# Fitting a minibinder to an SGNH hydrolase-type esterase

The surface this binder covered was a patchwork of strands, helices and loops on an SGNH hydrolase-type esterase domain-containing protein. At one end lay a hydrophobic patch flanked by prolines. In the middle, a strand ran into a loop that offered backbone groups and a serine for hydrogen bonding. At the other end sat two helical alanines and a histidine.

The target sequence: MSPAAPLIALGDSITAAGPWSEAFPGRSVLNAGISGNTTVDLLGRLDLLPGLGGATVVLMAGINDLLQGEAPAPVADRILRIRRELLARGAARVVVVATLPCEAARWGPRCLAPVHDLNRRLRGAVPGADFLDLTNLLADGAGLRRSMGLDGLHLGPQAYSLWFKRLEAML

The 68-residue starting minibinder: SKFTDEELAAVKILQLKNLLRKGYSSPVEKRIAKKLIKELNELGYEVKITILEESPDFLKGEAEVKKK

Predicted starting complex, target first:
């Protein structure tokens, strides 16, 4: 009987704040989220991860890039490059989580159209079995729902529960 | 195979140092920092923080982390 694959959560503060170990107690779990990280930051620190052999990596990124004014296309390209690098370094699987819209009333209009543009690009490039889009569960036309967030960007416990339920079904 | 305590700690040290060096203000970031310190303590590491800037809504500093 083989143990469940190790799980590495890679991303920014939304990843860092998640109760990953509590949600996946049957797995070896590494929370590798760093608050404030852009996709440039993530790409630059892949060497700091432990050996990836056999792990499933869960990658959510891009909101910080977009809020700092970067266009969706280069952000999408960088996320896809990070995915390719992780696979080349031995990850068995990389699940790309669509970048969550933030609440536009609190974080500005870059929460909306640029995020949706980024996600259209990711969906077009990542195999469907490895793409997880929580947008309809957690957000509406104004961005992240208030019931799902703490401050319009960071997630509350209901949002993590929905995320982890959907992720578990893919594993 | 499992991540070793050293592998987990190395990433948590990076997370904590990044957060302190950037400086943080939100309640979420405060919880992340508190959880990281607790987890490092549970892994057998001592964390010392030198505060460089502080106000009710902001903290910036440096962490020194050593295995006990």
């Amino acid at each position: 009987m083989s143990p469940a694959a190790p799980l590495i959560a890679l991303g920014d503060s939304i990843t860092a704040a998640g109760p990953w170990s509590e949600a996946f107690p049957g797995r070896s779990v590494l929370n590798a989220g760093i608050s404030g990280n852009t996709t440039v930051d993530l790409l630059g620190r892949l060497d700091l991860l432990p050996g990836l052999g056999g792990a499933t990596v869960v990658l959510m990124a891009g909101i910080n890039d977009l809020l700092q004014g970067e266009a969706p296309a280069p952000v999408a390209d960088r996320i896809l490059r990070i995915r390719r690098e992780l696979l080349a370094r031995g990850a068995a699987r990389v699940v790309v989580v669509a970048t969550l819209p933030c609440e536009a009333a609190r974080w500005g209009p870059r929460c909306l159209a640029p995020v949706h543009d980024l996600n259209r690009r990711l969906r077009g490039a990542v195999p469907g079995a490895d793409f997880l889009d929580l947008t309809n569960l957690l957000a509406d036309g104004a961005g992240l729902r208030r019931s799902m967030g703490l401050d319009g960007l960071h997630l509350g416990p209901q949002a993590y529960s929905l995320w982890f339920k959907r992720l578990e079904a893919m594993l | 195979s499992k991540f070793t305590d050293e592998e987990l700690a190395a990433v948590k040290i990076l997370q904590l140092k990044n957060l302190l060096r950037k400086g943080y203000s939100s309640p979420v970031e405060k919880r992340i920092a508190k959880k990281l310190i607790k987890e490092l303590n549970e892994l057998g590491y001592e964390v010392k923080i030198t505060i460089l800037e502080e106000s009710p809504d902001f903290l910036k500093g440096e962490a020194e982390v050593k295995k006990k």

All the structures and binding effects described here were computed, so however believable they seem, they remain predictions.

The binder met the hydrophobic patch with its N-terminal loop, crossed the middle with its first helix and reached the alanines with its second. At each step, a script mutated the current lead, meaning the best design so far, and the variant was compared with it.

## Step 1: Phe3→Ile/Gln15→Met

Phe3, in the binder's N-terminal loop, nestled against the target's Pro6, Ile8, Ser28, Val29, Leu30 and Pro50 and made a backbone hydrogen bond to Ser28. Gln15, in the binder's first helix, hydrogen-bonded to the target backbone at Asn31 and Gly33.

Replacing both brought a large predicted loss, and the variant could not be placed reliably on the target. Isoleucine lacks the broad ring and methionine the hydrogen-bonding amide, so either could have been responsible.

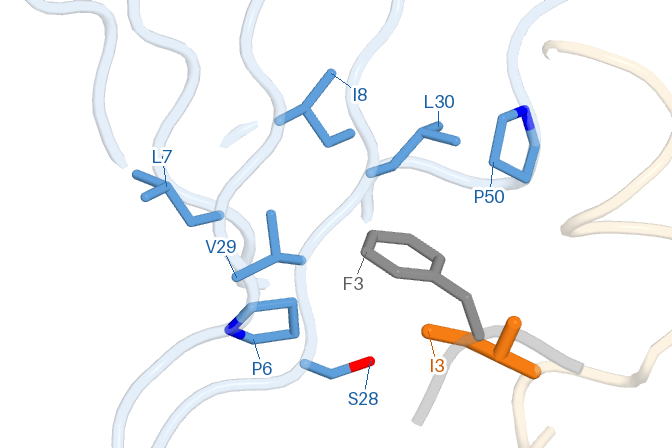
Phe3→Ile, overlaid on the earlier pose, with the old side chain in gray, the new one in orange and target residues including Pro6, Leu30 and Pro50 in blue. Dashes in these pictures mark polar contacts in a single prediction; the description keeps to bonds found in a majority of the models.

## Step 2: Ser1→Ala/Lys22→Asn

The binder's Ser1 only grazed the target's Pro6 and Ser28, while Lys22, in its first helix, rested on the target's Ser35.

Predicted binding was essentially unchanged, and the starting design stayed. Ala1 sat as loosely as the serine had, and Asn22 made no lasting contact, which suggested that neither original side chain contributed much.

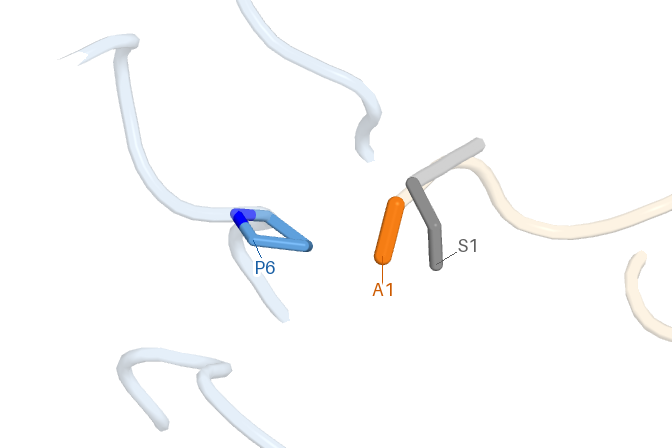
Ser1→Ala beside the target's Pro6.

## Step 3: Phe3→Tyr/Lys22→Phe

This step added a hydroxyl to the ring on the target's hydrophobic patch and put an aromatic residue where Lys22 had met the target's Ser35.

The variant was a poorer predicted binder. Tyr3 reached the target's Gly51 but gave up Ile8 and the bond to Ser28, and Phe22 found no stable partner. Among other shifts, the binder's Glu29 lost its hydrogen bond to the target's Ser35. The hydroxyl may have suited the nonpolar patch badly, though its effect was not isolated.

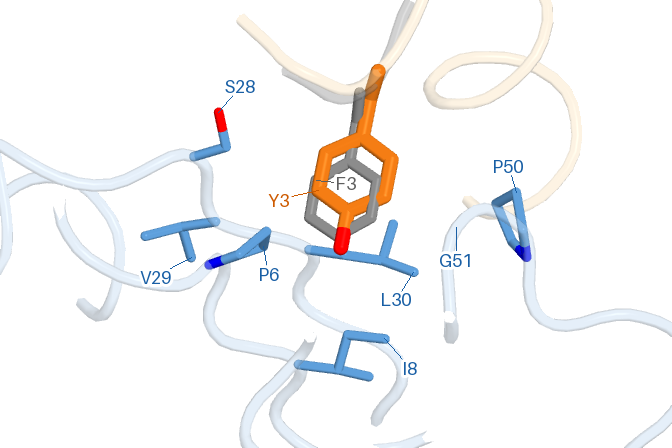
Phe3→Tyr among target residues including Ile8, Leu30, Pro50 and Gly51.

## Step 4: Leu8→Lys/Lys35→Ala

Leu8, in the binder's first helix, lay against the target's Leu30. Lys35, in its second helix, formed a salt bridge with the target's Glu22.

The result was a predicted loss. Lys8 still touched Leu30, but Ala35 lost touch with the target. The cost could have come from the missing salt bridge, from a charge placed beside a hydrophobic residue, or from both.

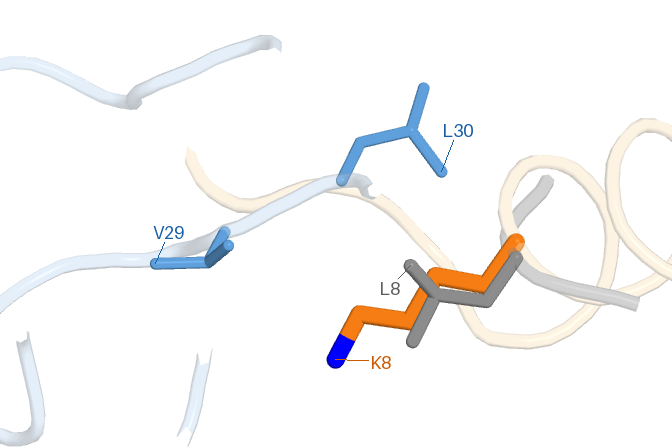
Leu8→Lys next to the target's Val29 and Leu30.

## Step 5: Asn18→Ala/Glu29→Ala

Both binder residues faced the target's central loop. Asn18 leaned on its Ile34 from the first helix, and Glu29 hydrogen-bonded to its Ser35 from the second.

Trimming them made a poorer predicted binder. Ala18 still reached Ile34, but Ala29 held nothing, and the binder's Lys22 also slipped off Ser35. The weakened hold on that serine was the likeliest cause.

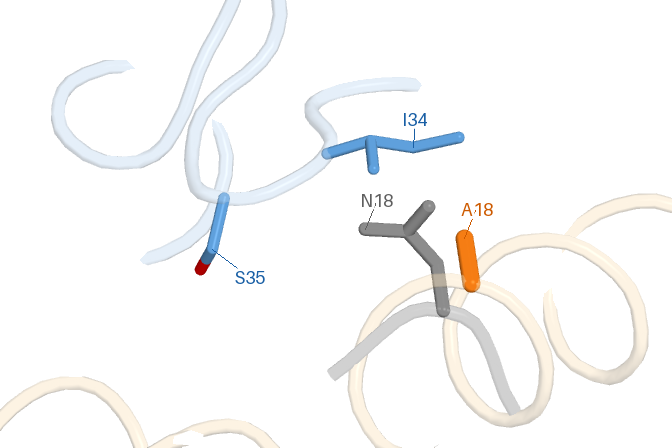
Asn18→Ala with the target's Ile34 and Ser35.

## Step 6: Lys2→Val/Ser26→Asn

Lys2, in the binder's N-terminal loop, touched the target's Ser28. Ser26, in the loop between the binder's helices, had no regular partner on the target.

This pair produced a predicted gain, and the variant became the current lead. Val2 lay against both Pro6 and Ser28 of the target and took over the backbone bond to Ser28 from Phe3. Asn26 just brushed the target's His154, and the binder's Leu8 loosened from Leu30. Valine favors an extended backbone, which may have helped it align with the target strand, but a contribution from Asn26 could not be excluded.

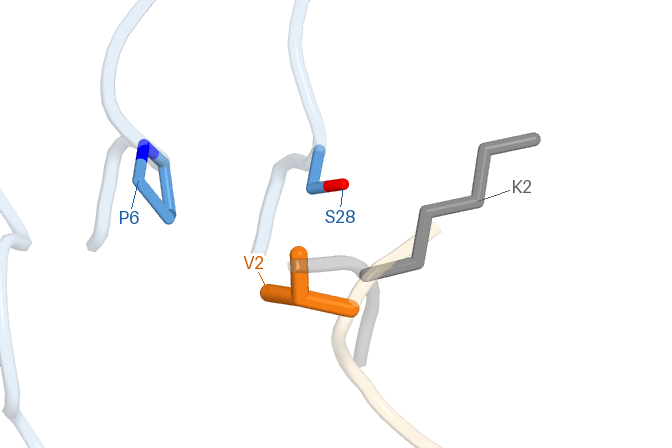
Lys2→Val alongside the target's Pro6 and Ser28.

## Step 7: Leu8→Arg/Glu29→Lys

In the current lead, Leu8 only skimmed the target's Val29 and Leu30, while Glu29 still bonded to the target's Ser35.

Making both positions positive led to a large predicted loss. Arg8 settled on Leu30, and new hydrogen bonds linked the binder's Asn18 and Asn26 to the target's Ser35 backbone and Asp151, respectively. Lys29, however, hardly reached Ser35, and the binder's Leu14 left the target's Ile34. Lysine cannot accept a hydrogen bond as a carboxylate can, which probably mattered.

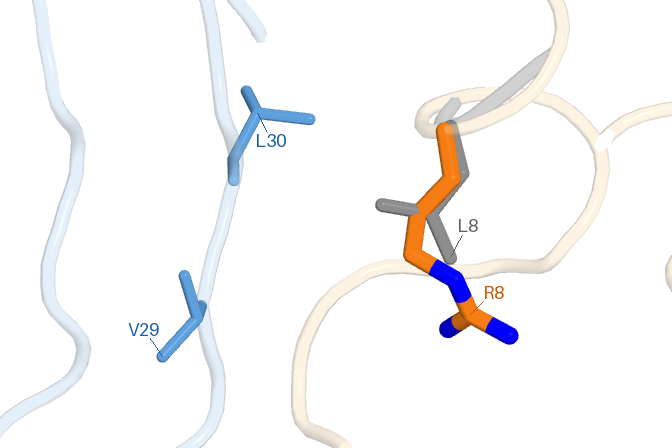
Leu8→Arg near the target's Val29 and Leu30.

## Step 8: Ser1→Leu/Phe3→Met

Both mutations fell in the binder's N-terminal loop, where Ser1 made glancing contact with the target's Ser28 and Phe3 covered the hydrophobic patch.

The variant was a much poorer predicted binder, with no dependable docking position. Since Ser1 had contributed so little contact, the simpler explanation was that flexible methionine could not stand in for a flat ring.

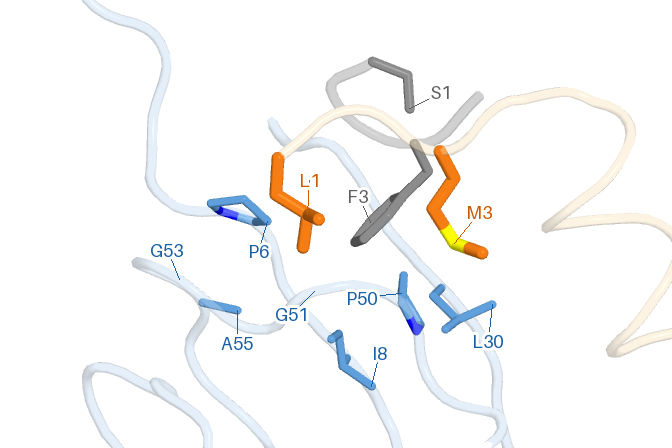
Phe3→Met and Ser1→Leu with target residues including Pro6, Ile8, Leu30 and Pro50.

## Step 9: Val28→Ala/Ile32→Leu

On the binder's second helix, Val28 sat against the target's His154, and Ile32 covered the target's Ala16 and Ala17.

A large predicted loss followed. Ala28 merely grazed the target's Leu150, Leu32 kept only a faint contact with Ala16, and the binder's Glu29 came away from Ser35. The original shapes seemed to seat this helix so that Glu29 could reach its partner.

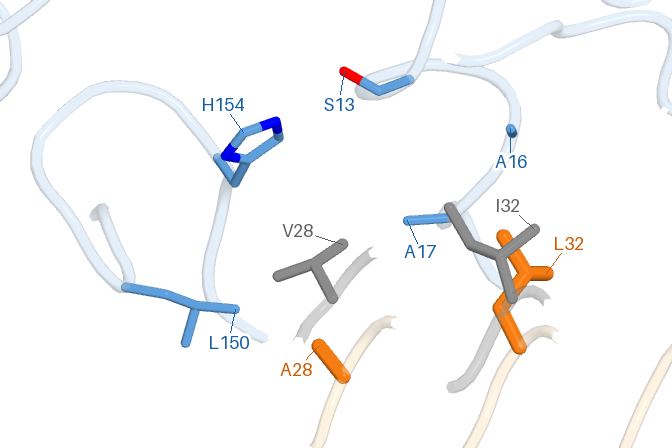
Ile32→Leu and Val28→Ala facing the target's Ser13, Ala16, Ala17, Leu150 and His154.

## Step 10: Phe3→Leu/Ile32→Thr

This step altered both ends of the binder's footprint, Phe3 on the hydrophobic patch and Ile32 on the target's alanine pair.

The predicted loss was large, and no clear binding arrangement emerged. Each mutation reduced the nonpolar surface at a packing site, so both may have contributed.

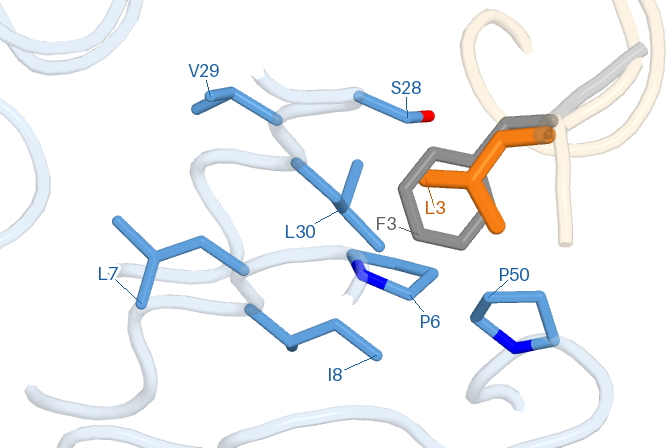
Phe3→Leu amid target residues including Pro6, Ile8, Val29 and Leu30.

## Step 11: Val2→Ala/Phe3→Leu

The binder's Val2 touched the target's Pro6 and bonded to its Ser28, right beside Phe3 on the patch.

Shrinking both gave a far poorer predicted binder whose position on the target was uncertain. Ile32 was intact this time, so changes to the N-terminal loop alone were enough to unsettle the modelled complex.

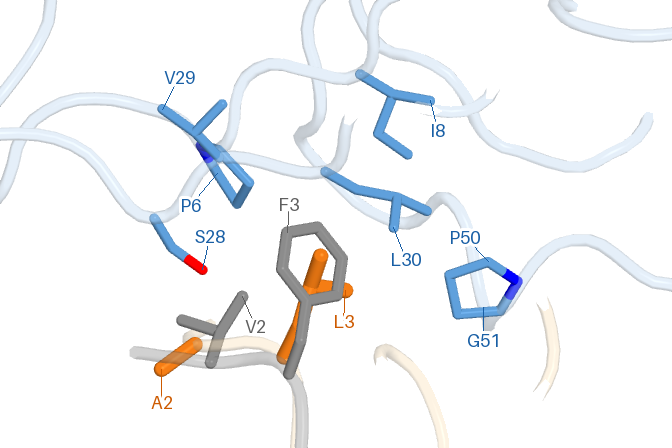
Phe3→Leu and Val2→Ala with target residues including Pro6, Ser28, Leu30 and Pro50.

## Step 12: Leu14→Met/Lys35→Glu

Leu14, in the binder's first helix, contacted the target's Ile34 and Leu48. The second mutation reversed the charge of Lys35, the partner of the target's Glu22.

The prediction was roughly a tie, and the current lead was retained. Met14 kept both contacts and added the target's Arg45, while Glu35 lost the salt bridge. Either the bridge mattered little, which would point to Leu8→Lys as the trouble in step 4, or methionine made up for it.

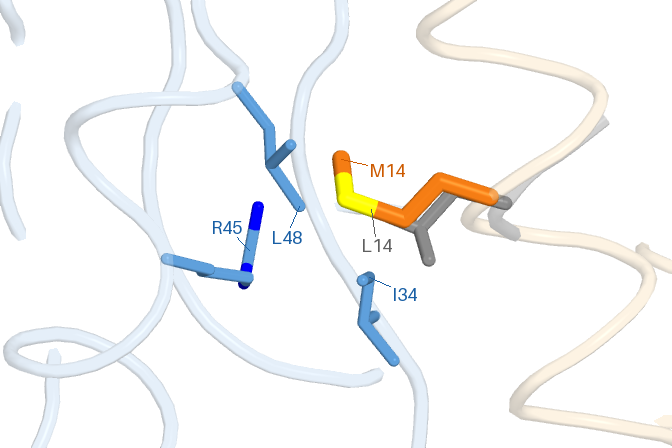
Leu14→Met beside the target's Ile34, Arg45 and Leu48.

## Step 13: Phe3→Leu/Lys22→His

Here the binder's ring on the hydrophobic patch was replaced along with Lys22, which lay against the target's Ser35.

Once more there was a large predicted loss and no trustworthy placement. Position 22 had tolerated asparagine earlier, making the missing ring the stronger suspect.

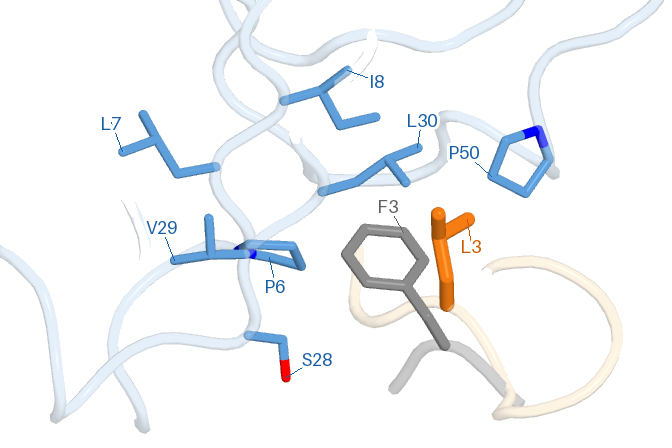
Phe3→Leu, overlaid on the earlier pose, with target residues including Pro6, Ile8, Leu30 and Pro50.

## Step 14: Lys22→Ala/Val28→Leu

The binder's Lys22, on the target's Ser35, was shortened, and its Val28, on the target's His154, was enlarged.

Together they made a much poorer predicted binder. Ala22 fell out of contact, while Leu28 spread over the target's Ala17, Leu150 and His154. Meanwhile the binder's Glu29 lost Ser35 and its Ile32 lost Ala16. The bulkier residue may have gained its contacts by levering the rest of the helix out of place.

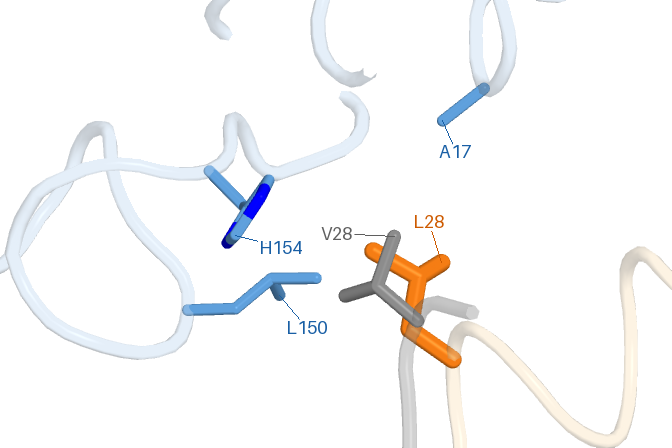
Val28→Leu with the target's Ala17, Leu150 and His154.

## Step 15: Lys22→Leu/Glu29→Leu

The two charged binder residues that met the target's Ser35 both became leucine.

This caused a large predicted loss. Both leucines made only weak contacts around the serine, and neither side chain could hydrogen-bond to it. The binder's Asn18 bonded to the Ser35 backbone, as in steps 7, 9 and 14, but that apparently could not replace the bond from position 29.

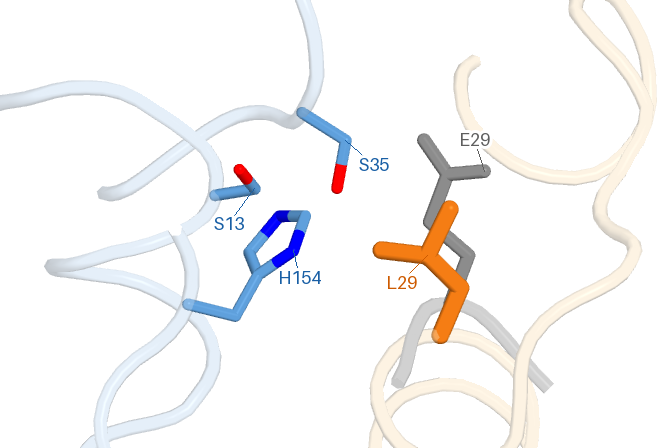
Glu29→Leu near the target's Ser13, Ser35 and His154.

## Step 16: Glu29→Asp/Leu59→Phe

The binder's Glu29, hydrogen-bonded to the target's Ser35, was shortened by one carbon. Leu59, in the binder's second strand, had no persistent contact with the target.

The variant was a better predicted binder and became the current lead. Asp29 kept the bond to Ser35, and Phe59 stayed off the interface. A shorter acid may have made the same bond with less flexibility to give up. Phe59 might also have helped through the binder's own fold, which the target contacts could not reveal.

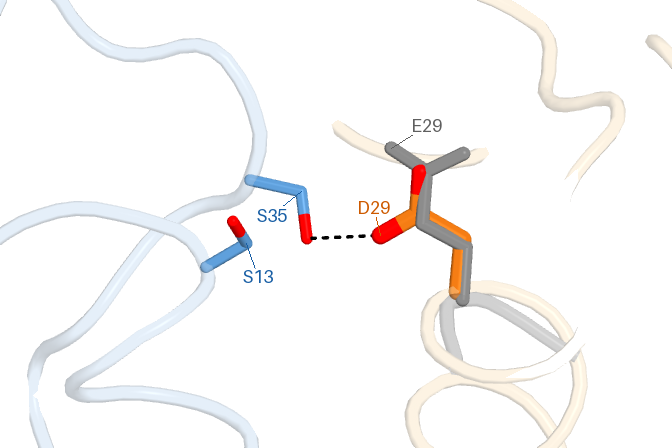
Glu29→Asp beside the target's Ser13 and Ser35.

## Step 17: Val2→Met/Gln15→Trp

The binder's Val2 engaged the target's Pro6 and Ser28. Its Gln15 touched the target's Ile34 and bonded to the backbone of Asn31 and Gly33.

The outcome was a large predicted loss, and the binder shifted on the target. Met2 kept Ser28 but lost Pro6. Trp15 pressed against the target's Ala16, Ile34 and Ser35 without the backbone bonds, and contacts along the first helix were rearranged. Glutamine had probably held that helix in register in a way the bulky ring could not.

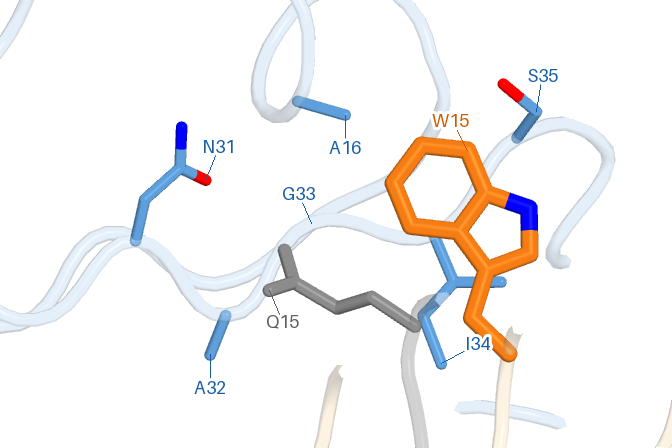
Gln15→Trp with the target's Ala16 and the stretch from Asn31 to Ser35.

## Step 18: Phe3→Leu/Glu7→Gln

Glu7, in the binder's first helix, rested on the target's Pro50, part of the patch that Phe3 covered.

The variant was a far poorer predicted binder. Gln7 kept its contact, but Leu3 packed against only Leu30 and Pro50 of the target. Leu3 also took the Ser28 backbone bond from the binder's Val2, which lost Pro6 as well. Leucine appeared too small to span the patch.

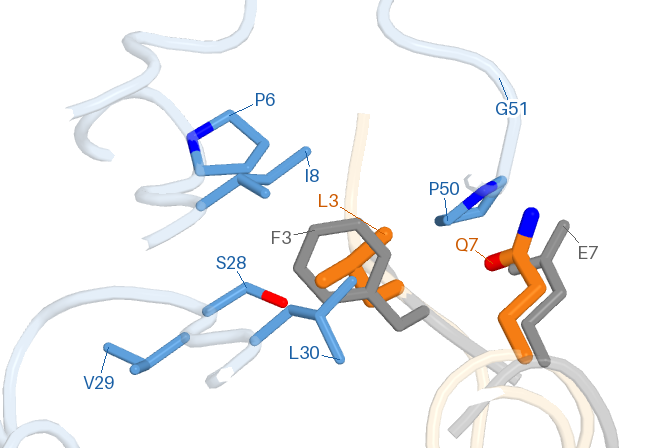
Phe3→Leu and Glu7→Gln with target residues including Pro6, Ser28, Leu30 and Pro50.

## The final design

The best design came from step 16 and carried Lys2→Val/Ser26→Asn/Glu29→Asp/Leu59→Phe. It was a much better predicted binder than the starting design, with a confidently modelled interface.

Its sequence: SVFTDEELAAVKILQLKNLLRKGYSNPVDKRIAKKLIKELNELGYEVKITILEESPDFFKGEAEVKKK

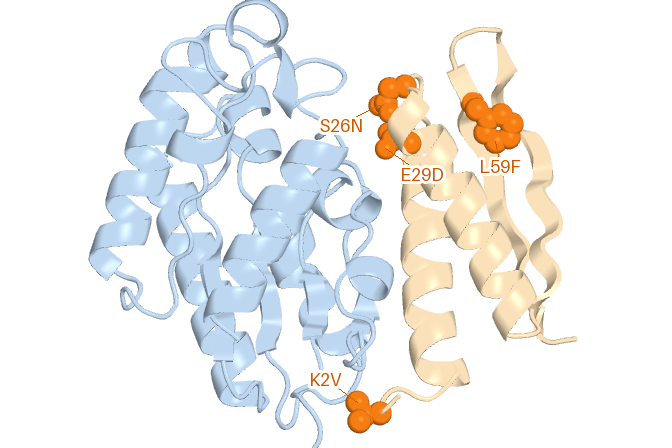
The whole final complex, with the target in pale blue, the binder in pale orange and the side chains that differ from the start as orange spheres.

## What this target wants from a binder

Because mutations always came in pairs, the preferences at single positions are inferences. At the hydrophobic patch, the predictions favored phenylalanine at binder position 3, since every variant with isoleucine, leucine, methionine or tyrosine there fared worse. Next to it they favored a compact, branched Val2, with its backbone bonded to the target's Ser28.

In the middle, they favored polar groups of the right reach. The binder's Gln15 bonded to the target backbone at Asn31 and Gly33, amid nonpolar packing from the binder's Val11 and Leu14. An acid at binder position 29, aspartate in the best design, bonded to the target's Ser35. At the far end, the binder's branched Val28 and Ile32 suited the target's His154 and alanine pair. Binder positions 1, 22 and 35 looked more forgiving, and position 14 accepted methionine.

The predictions argued against removing the ring at position 3, putting a hydrophobic residue at 15, giving up the acid at 29, resizing the side chain at 28 and, less clearly, placing a positive charge at 8. Extra contacts elsewhere did not restore predicted binding once the ring or the central hydrogen bonds were gone.